Side-chain swaps in a nanobody against a Schizosaccharomyces GSKIP domain-containing protein

Target sequence: MSNQQYQIELENAYCEFRNGLKEMSKKEDYLKVVTNEQVEATLAWENGEWVWEEQQGEGEEVELKKRFPTCESALLTMSPSFQRWFHNQLASRLSSLAQ

Starting nanobody: QVQLVESGGGLVQAGDSLRLSCAASGRTLKHELNGWFRQALGKEREFVAVIITADGMTYYTDSVKGRFTISRDNAKNTVYLQMNSLKPEDTAVYYCARIQPDGPIFLQLAKSNTYWGQGTQVTVSS

Folding the sequences together gives this model.
Amino acid sequence: MSNQQYQIELENAYCEFRNGLKEMSKKEDYLKVVTNEQVEATLAWENGEWVWEEQQGEGEEVELKKRFPTCESALLTMSPSFQRWFHNQLASRLSSLAQ
Amino acid sequence: QVQLVESGGGLVQAGDSLRLSCAASGRTLKHELNGWFRQALGKEREFVAVIITADGMTYYTDSVKGRFTISRDNAKNTVYLQMNSLKPEDTAVYYCARIQPDGPIFLQLAKSNTYWGQGTQVTVSS
Repeated sequence: MSNQQYQIELENAYCEFRNGLKEMSKKEDYLKVVTNEQVEATLAWENGEWVWEEQQGEGEEVELKKRFPTCESALLTMSPSFQRWFHNQLASRLSSLAQ
Repeated sequence: QVQLVESGGGLVQAGDSLRLSCAASGRTLKHELNGWFRQALGKEREFVAVIITADGMTYYTDSVKGRFTISRDNAKNTVYLQMNSLKPEDTAVYYCARIQPDGPIFLQLAKSNTYWGQGTQVTVSS
């Protein structure tokens, strides 16, 4: 039986962040991302944390594995282009709230 | 009902420091943002700093980067703005805000989910 909360977390992240990446695909149990820096990685939600895993070449060995409290914190840490996109979105929305 | 109470404003000289506090009632939400905004006389209210409660990420307007630090004490439900190296152009009424995005999607910030304090005056003399 699939975890309903797990699927909600994946769907929300996909909808919120896909426009800050070169590619983002929602899979059954994870998100596949390609950053504008051409980094290919997966993001999975595990017990309240997001796990970032980069793949080494064509093998299935994990090249880099890191854990983050939120999906955006993973993307902000691992992708400078995503960081710029995210900050522009946030700045625009905070300016609107100020008025 | 959310209530926000600012404190710590006052009159200081250029180069001084002040720490503003914003005590809030009610429960903290995972994707909640807490922020400080300011409004100088004759100007529109502007964003100063924000902290995301869940992961502590912070963002600042360019004019305060390196001088101001936003922080949060989750146990006290209180947000602080440490203001160092104050300049006359920092003179304004400072408002704290509690921003609760509708549902789990934090980038969907909305005025209907934003609660404001009454403001505290900060005056920096030359």

The site was mostly helical, combining hydrophobic target residues (Phe17, Leu76, Trp85, Phe86, Leu90, Leu94, Leu97) with polar and charged ones (Glu9, Asn12, Glu16, Glu72, Ser73, Arg93). The nanobody met it with all three binding loops, CDR1 to CDR3, and part of its framework. Numbering runs sequentially along each chain rather than by an antibody scheme. All structures and binding outcomes here were computed, not measured. Each variant was built on and compared with the reference, the best design up to that point.

The first variant was L107F+T114I, in CDR3. Leu107 had grazed the target's Glu16 and Arg93, and Thr114 its Leu97. The predicted call was no real change in binding. Phe107 hydrogen-bonded through its backbone to Glu16 and lay against Phe17, Trp85, Phe86, Gln89 and Leu90, while Ile114 packed against Leu97. The binder's Ile99 and Lys111 lost Leu97, however, so gains and losses may have cancelled.

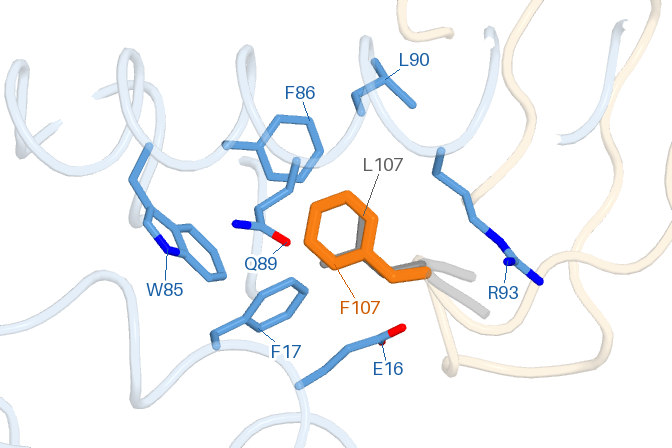
L107F, with the old side chain in gray, the new one in orange and target residues, including Glu16, Phe17, Trp85 and Phe86, in blue. The close-ups each come from a single predicted structure, whose polar contacts are dashed; the discussion ignores those that don't recur across predictions.

In V50I+T114N, CDR2's Val50 had rested on the target's Leu94, and Thr114 had brushed Leu97. With these swaps the nanobody ended up a weaker predicted binder. Ile50 added Leu90 and Asn114 stayed marginal, but CDR3 lost packing against the target's Glu16, Phe17 and Leu97, probably outweighing the gain.

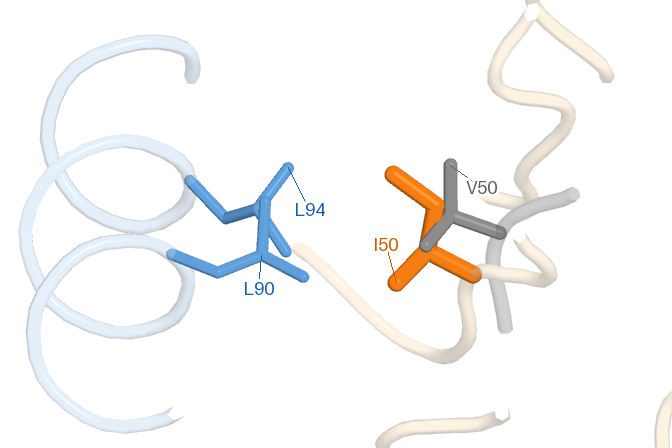
V50I beside target Leu90 and Leu94.

I99L+I105D changed two CDR3 isoleucines, which had lain against the target's Leu97 and Glu16, respectively. Modelled affinity was lower than the reference's. No reliable pose emerged, although an aspartate beside Glu16 could plausibly have been repelled.

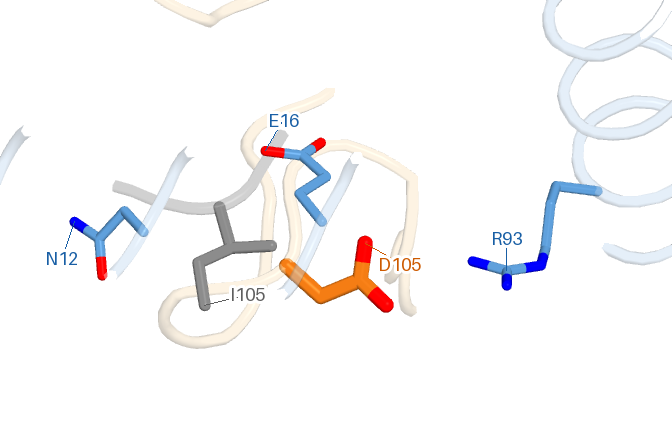
I105D with target Asn12, Glu16 and Arg93.

K111W replaced a CDR3 lysine that had packed against the target's Leu97. The prediction was essentially unchanged binding. The tryptophan only skimmed Leu97, so its large ring apparently found little to cover.

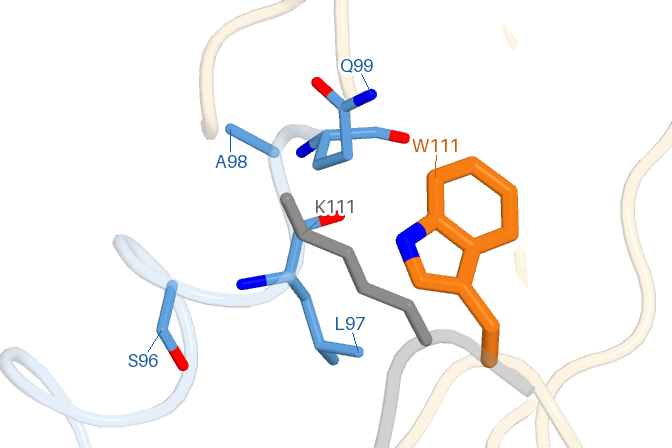
K111W near target residues Ser96 to Gln99.

In M57I+P104F, CDR2's Met57 had touched the target's Ser73 and Leu76, and CDR3's Pro104 its Asn12. The pair made a stronger predicted binder and became the reference. Both new residues kept those partners, while the binder's Tyr59 gained Ala91 and its Leu109 gained Leu94. The interface may have settled more snugly, but neither swap could be credited alone.

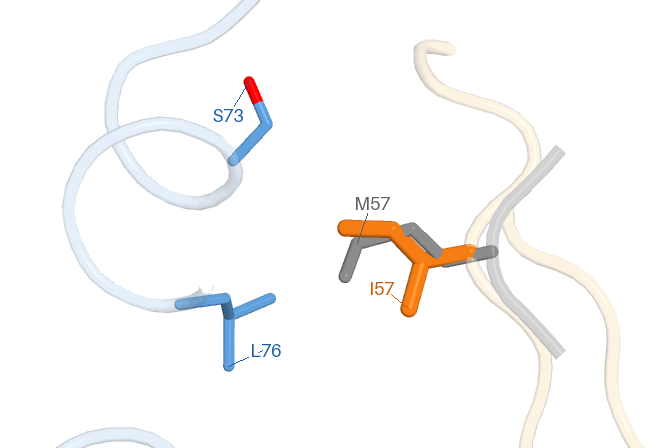
M57I against target Ser73 and Leu76.

L33D+I52V altered two light contacts, CDR1's Leu33 with the target's Leu90 and CDR2's Ile52 with its Phe86. Computed affinity fell far below the reference's, and no dependable pose was found. Placing a charge beside a hydrophobic surface was a likely cost, since a carboxylate gives up water there without gaining a partner.

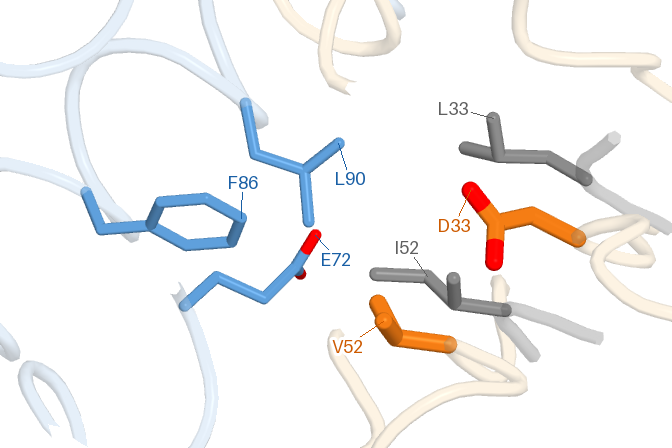
I52V and L33D with target Glu72, Phe86 and Leu90.

L109D replaced a CDR3 leucine that had lain against the target's Arg93 and Leu94. The predicted call was reduced binding. Asp109 hardly reached Arg93 and formed no salt bridge, and the framework's Arg45 lost its hydrogen bond to the backbone of target Ala98. The position seemed to need nonpolar packing more than an opposite charge.

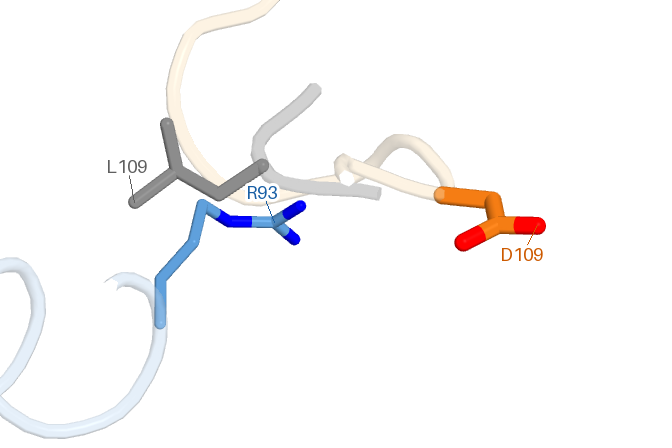
L109D near target Arg93, with the old binder laid onto the new pose.

F106D removed a CDR3 ring that had packed against the target's Phe17 and Phe86. This swap left a weaker predicted binder. Asp106 held no lasting contact, probably because a negative charge suited neither those rings nor the target's nearby Glu16 and Glu72.

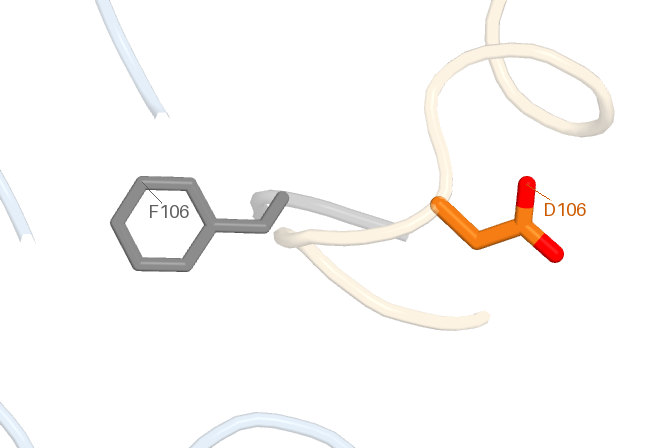
F106D, with the old binder laid onto the new pose and no target residue close enough to draw.

V50P+T114D returned to Val50, against the target's Leu94, and Thr114, at the edge of its Leu97. Affinity was modelled as far lower, with no trustworthy pose. Proline could have disturbed the strand at the base of CDR2, and aspartate is a poor neighbor for leucine, but their effects could not be separated.

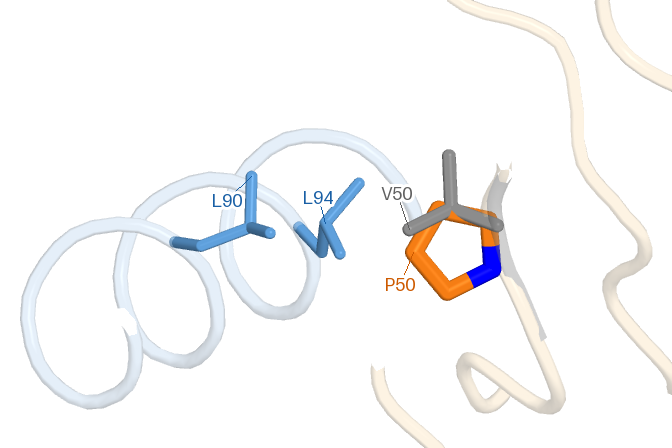
V50P with target Leu90 and Leu94, the variant laid onto the earlier design's pose.

In I99R+I105D, Ile99 had packed against the target's Leu97, while Ile105 had no stable contact in this reference. The prediction was a large loss of binding, and the pose was unresolved. Two charges replacing hydrophobic residues may have upset CDR3's shape as well as its contact with Leu97.

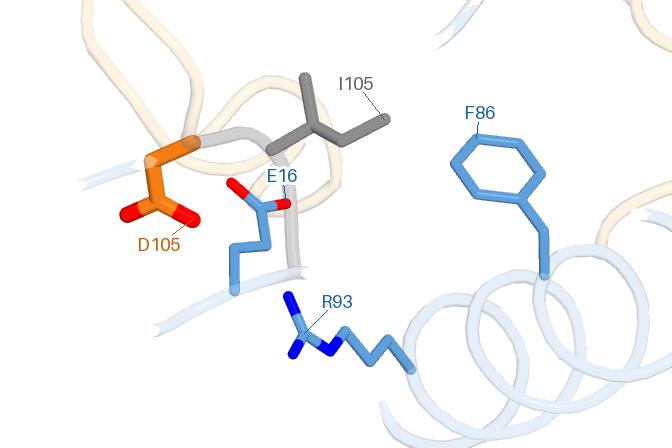
I105D with target Glu16, Phe86 and Arg93.

H31R changed a CDR1 histidine with no consistent target contact. The nanobody was predicted to bind much like the reference. Arg31 formed a salt bridge with the target's Glu9, but exposed charge pairs often barely repay the water they displace, which may have applied here.

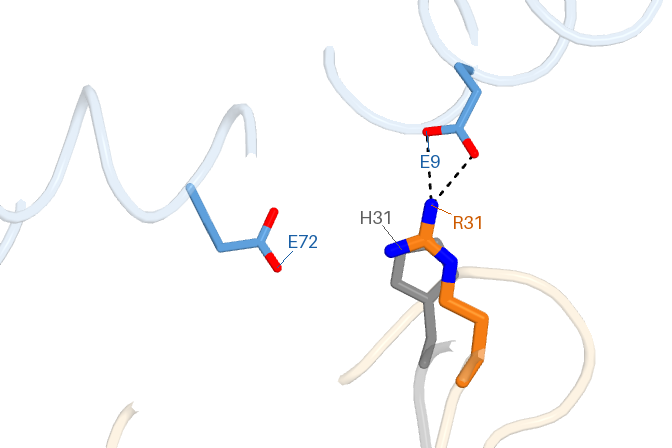
H31R with target Glu9 and Glu72.

I52V, now alone, shortened the residue that had brushed the target's Phe86. Expected affinity was lower than the reference's. Val52 lost that contact, suggesting that one methyl group mattered, either against the target or in supporting the binder's loops. The steeper fall with L33D+I52V implied that Asp33 had added a penalty of its own.

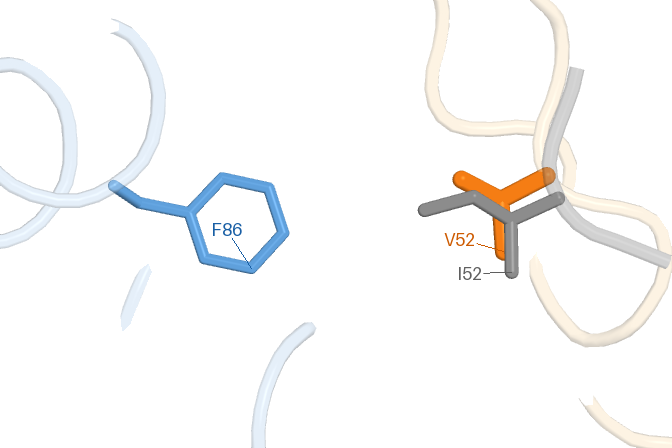
I52V beside target Phe86.

D55S replaced a CDR2 aspartate that had hydrogen-bonded to and packed against the target's Thr70, close to the like charge of Glu72. The predicted call was little effect on binding. Ser55 touched the target's Ser73 instead, so relief from repulsion perhaps balanced the lost hydrogen bond.

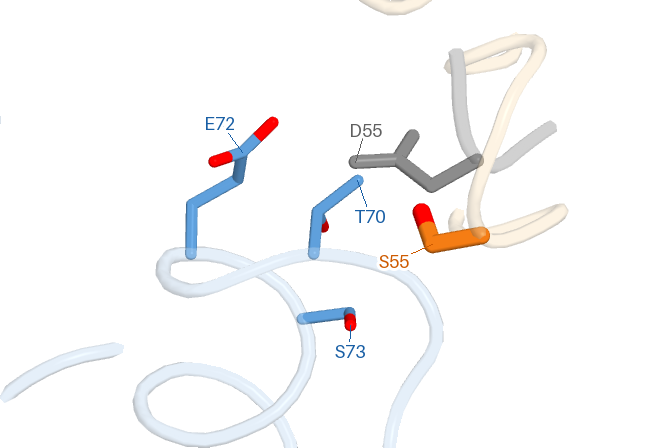
D55S with target Thr70, Glu72 and Ser73.

In V50L+F106Y, Val50 had contacted the target's Leu94, and Phe106 its Phe17 and Phe86. These swaps produced a weaker predicted binder. Leu50 added Leu90, while Tyr106 kept Phe86 but traded Phe17 for packing and a hydrogen bond with Glu72. Crowding at position 50 or the redirected ring could have been responsible.

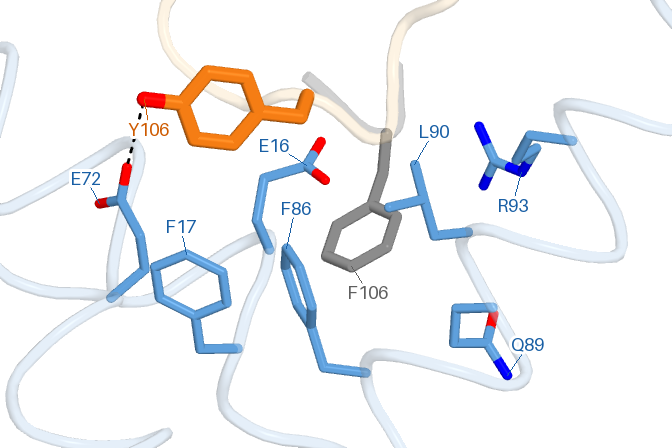
F106Y among target residues including Phe17, Glu72 and Phe86.

I57F+F106T changed Ile57, which had touched the target's Ser73 and Leu76, along with Phe106, the partner of its Phe17 and Phe86. Modelled affinity stayed about the same. Phe57 retained Leu76, and both Thr106 and the binder's His31 hydrogen-bonded to Glu72, while Asp55 moved away from that acid and Thr70. These polar rearrangements may have offset the lost ring, which was evidently not essential.

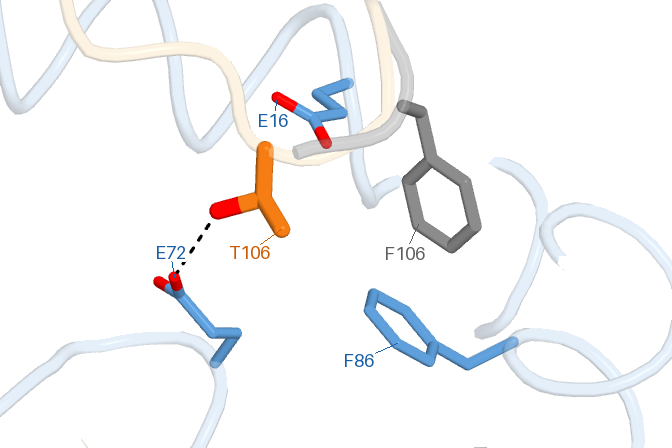
F106T with target Glu16, Glu72 and Phe86, the old binder laid onto the new pose.

G103R+A110S altered two CDR3 residues. Gly103 had made no regular target contact, and Ala110 had grazed the target's Leu97. The prediction was enhanced binding, and this variant became the reference. Arg103 lightly touched Gln5, Ile8, Glu9 and Asn12, Ser110 remained peripheral, and the binder's Phe106 gained packing and a backbone hydrogen bond with Glu16. A positive charge near the target's acids, or a better-seated loop, may have helped, though neither swap was tested alone.

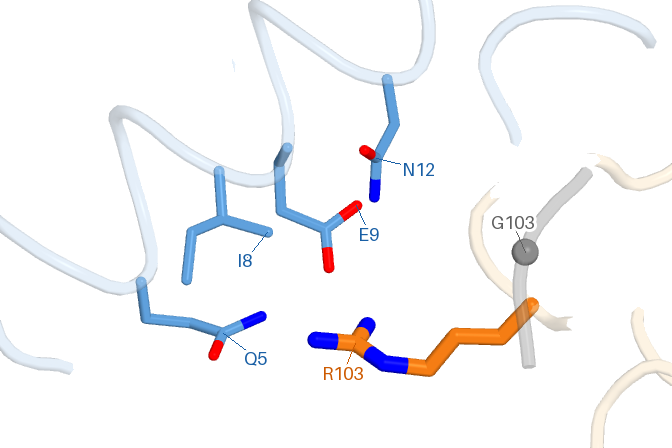
G103R near target Gln5, Ile8, Glu9 and Asn12.

F106L replaced the phenylalanine, which by then lay against the target's Glu16 and Phe86 and hydrogen-bonded through its backbone to Glu16. The swap gave a stronger predicted binder and was carried forward. Leu106 nestled among Glu16, Phe17, Trp85, Phe86, Gln89 and Leu90, with backbone hydrogen bonds to both Glu16 and Arg93. The smaller, branched side chain probably fitted this hollow better than a flat ring had.

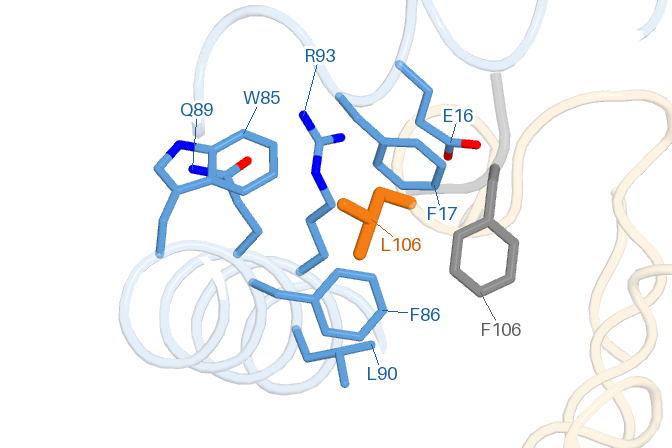
F106L among target residues including Phe17, Trp85, Phe86 and Leu90, the old binder laid onto the new pose.

I105S+L106H changed that leucine and its neighbor Ile105, which now packed against the target's Glu72 and Phe86 and made a backbone hydrogen bond to Glu16. Computed affinity dropped below the reference's. The pose shifted, Ser105 kept only faint contacts, and His106 left the hollow to hydrogen-bond with Glu72. The binder's Leu107 moved onto Trp85 and Phe86, apparently without making up for the lost fit.

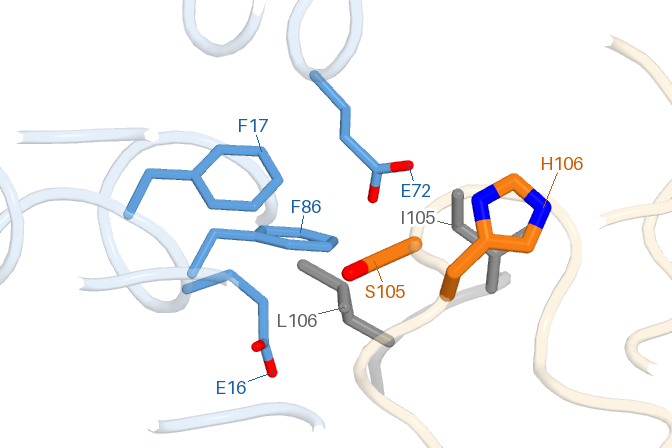
L106H and I105S with target Glu16, Phe17, Glu72 and Phe86, the old binder laid onto the new pose.

In L107S+S112D, Leu107 had packed against the target's Glu16 and bonded to it through the backbone, while Ser112 had no sustained contact. The predicted call was reduced binding. Ser107 traded its packing for another hydrogen bond to Glu16, and Asp112 found no partner. The binder's Lys111 and Thr114 both lost Leu97, suggesting that this end of CDR3 had loosened.

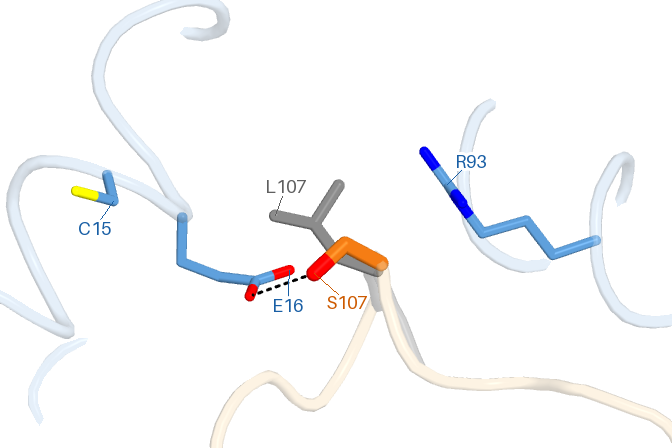
L107S with target Cys15, Glu16 and Arg93.

The best design overall carried M57I+G103R+P104F+F106L+A110S. It was predicted to bind far better than the starting nanobody, with moderate confidence in the modelled interface.

Final nanobody: QVQLVESGGGLVQAGDSLRLSCAASGRTLKHELNGWFRQALGKEREFVAVIITADGITYYTDSVKGRFTISRDNAKNTVYLQMNSLKPEDTAVYYCARIQPDRFILLQLSKSNTYWGQGTQVTVSS

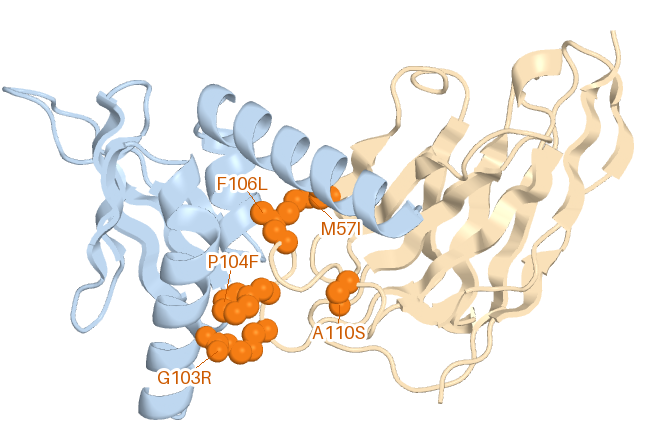
The whole final complex, with the target in pale blue, the binder in pale orange and side chains that differ from the start as orange spheres.

Taken together, the predictions favored a well-fitted hydrophobic CDR3. Leucine was the preferred residue at binder position 106, filling the hollow lined by the target's Phe17, Trp85, Phe86 and Leu90. Ile105 and Leu107 flanked it, and all three backbones hydrogen-bonded to the target's Glu16. Beside them, Arg103 and Phe104 covered the target's Asn12, although each had arrived with another swap.

The favored design also kept nonpolar side chains along the target's last helix, with Tyr59 on Leu90, Phe47, Val50 and Leu109 on Leu94, Ile99 on Leu97 and Phe37 on Ala98, whose backbone bonded to Arg45. Ile57 covered the target's Leu76, and isoleucine was preferred to valine at binder position 52. Positions 31, 55 and 111 tolerated the swaps tried there.

The predictions argued most consistently against new aspartates. Every variant that introduced one fared worse, with the effect isolated at binder positions 106 and 109. Every variant that replaced Val50 also declined, though always with a second swap. An extra salt bridge or side-chain hydrogen bond was no assurance of a predicted gain, and was generally a poor trade for existing packing.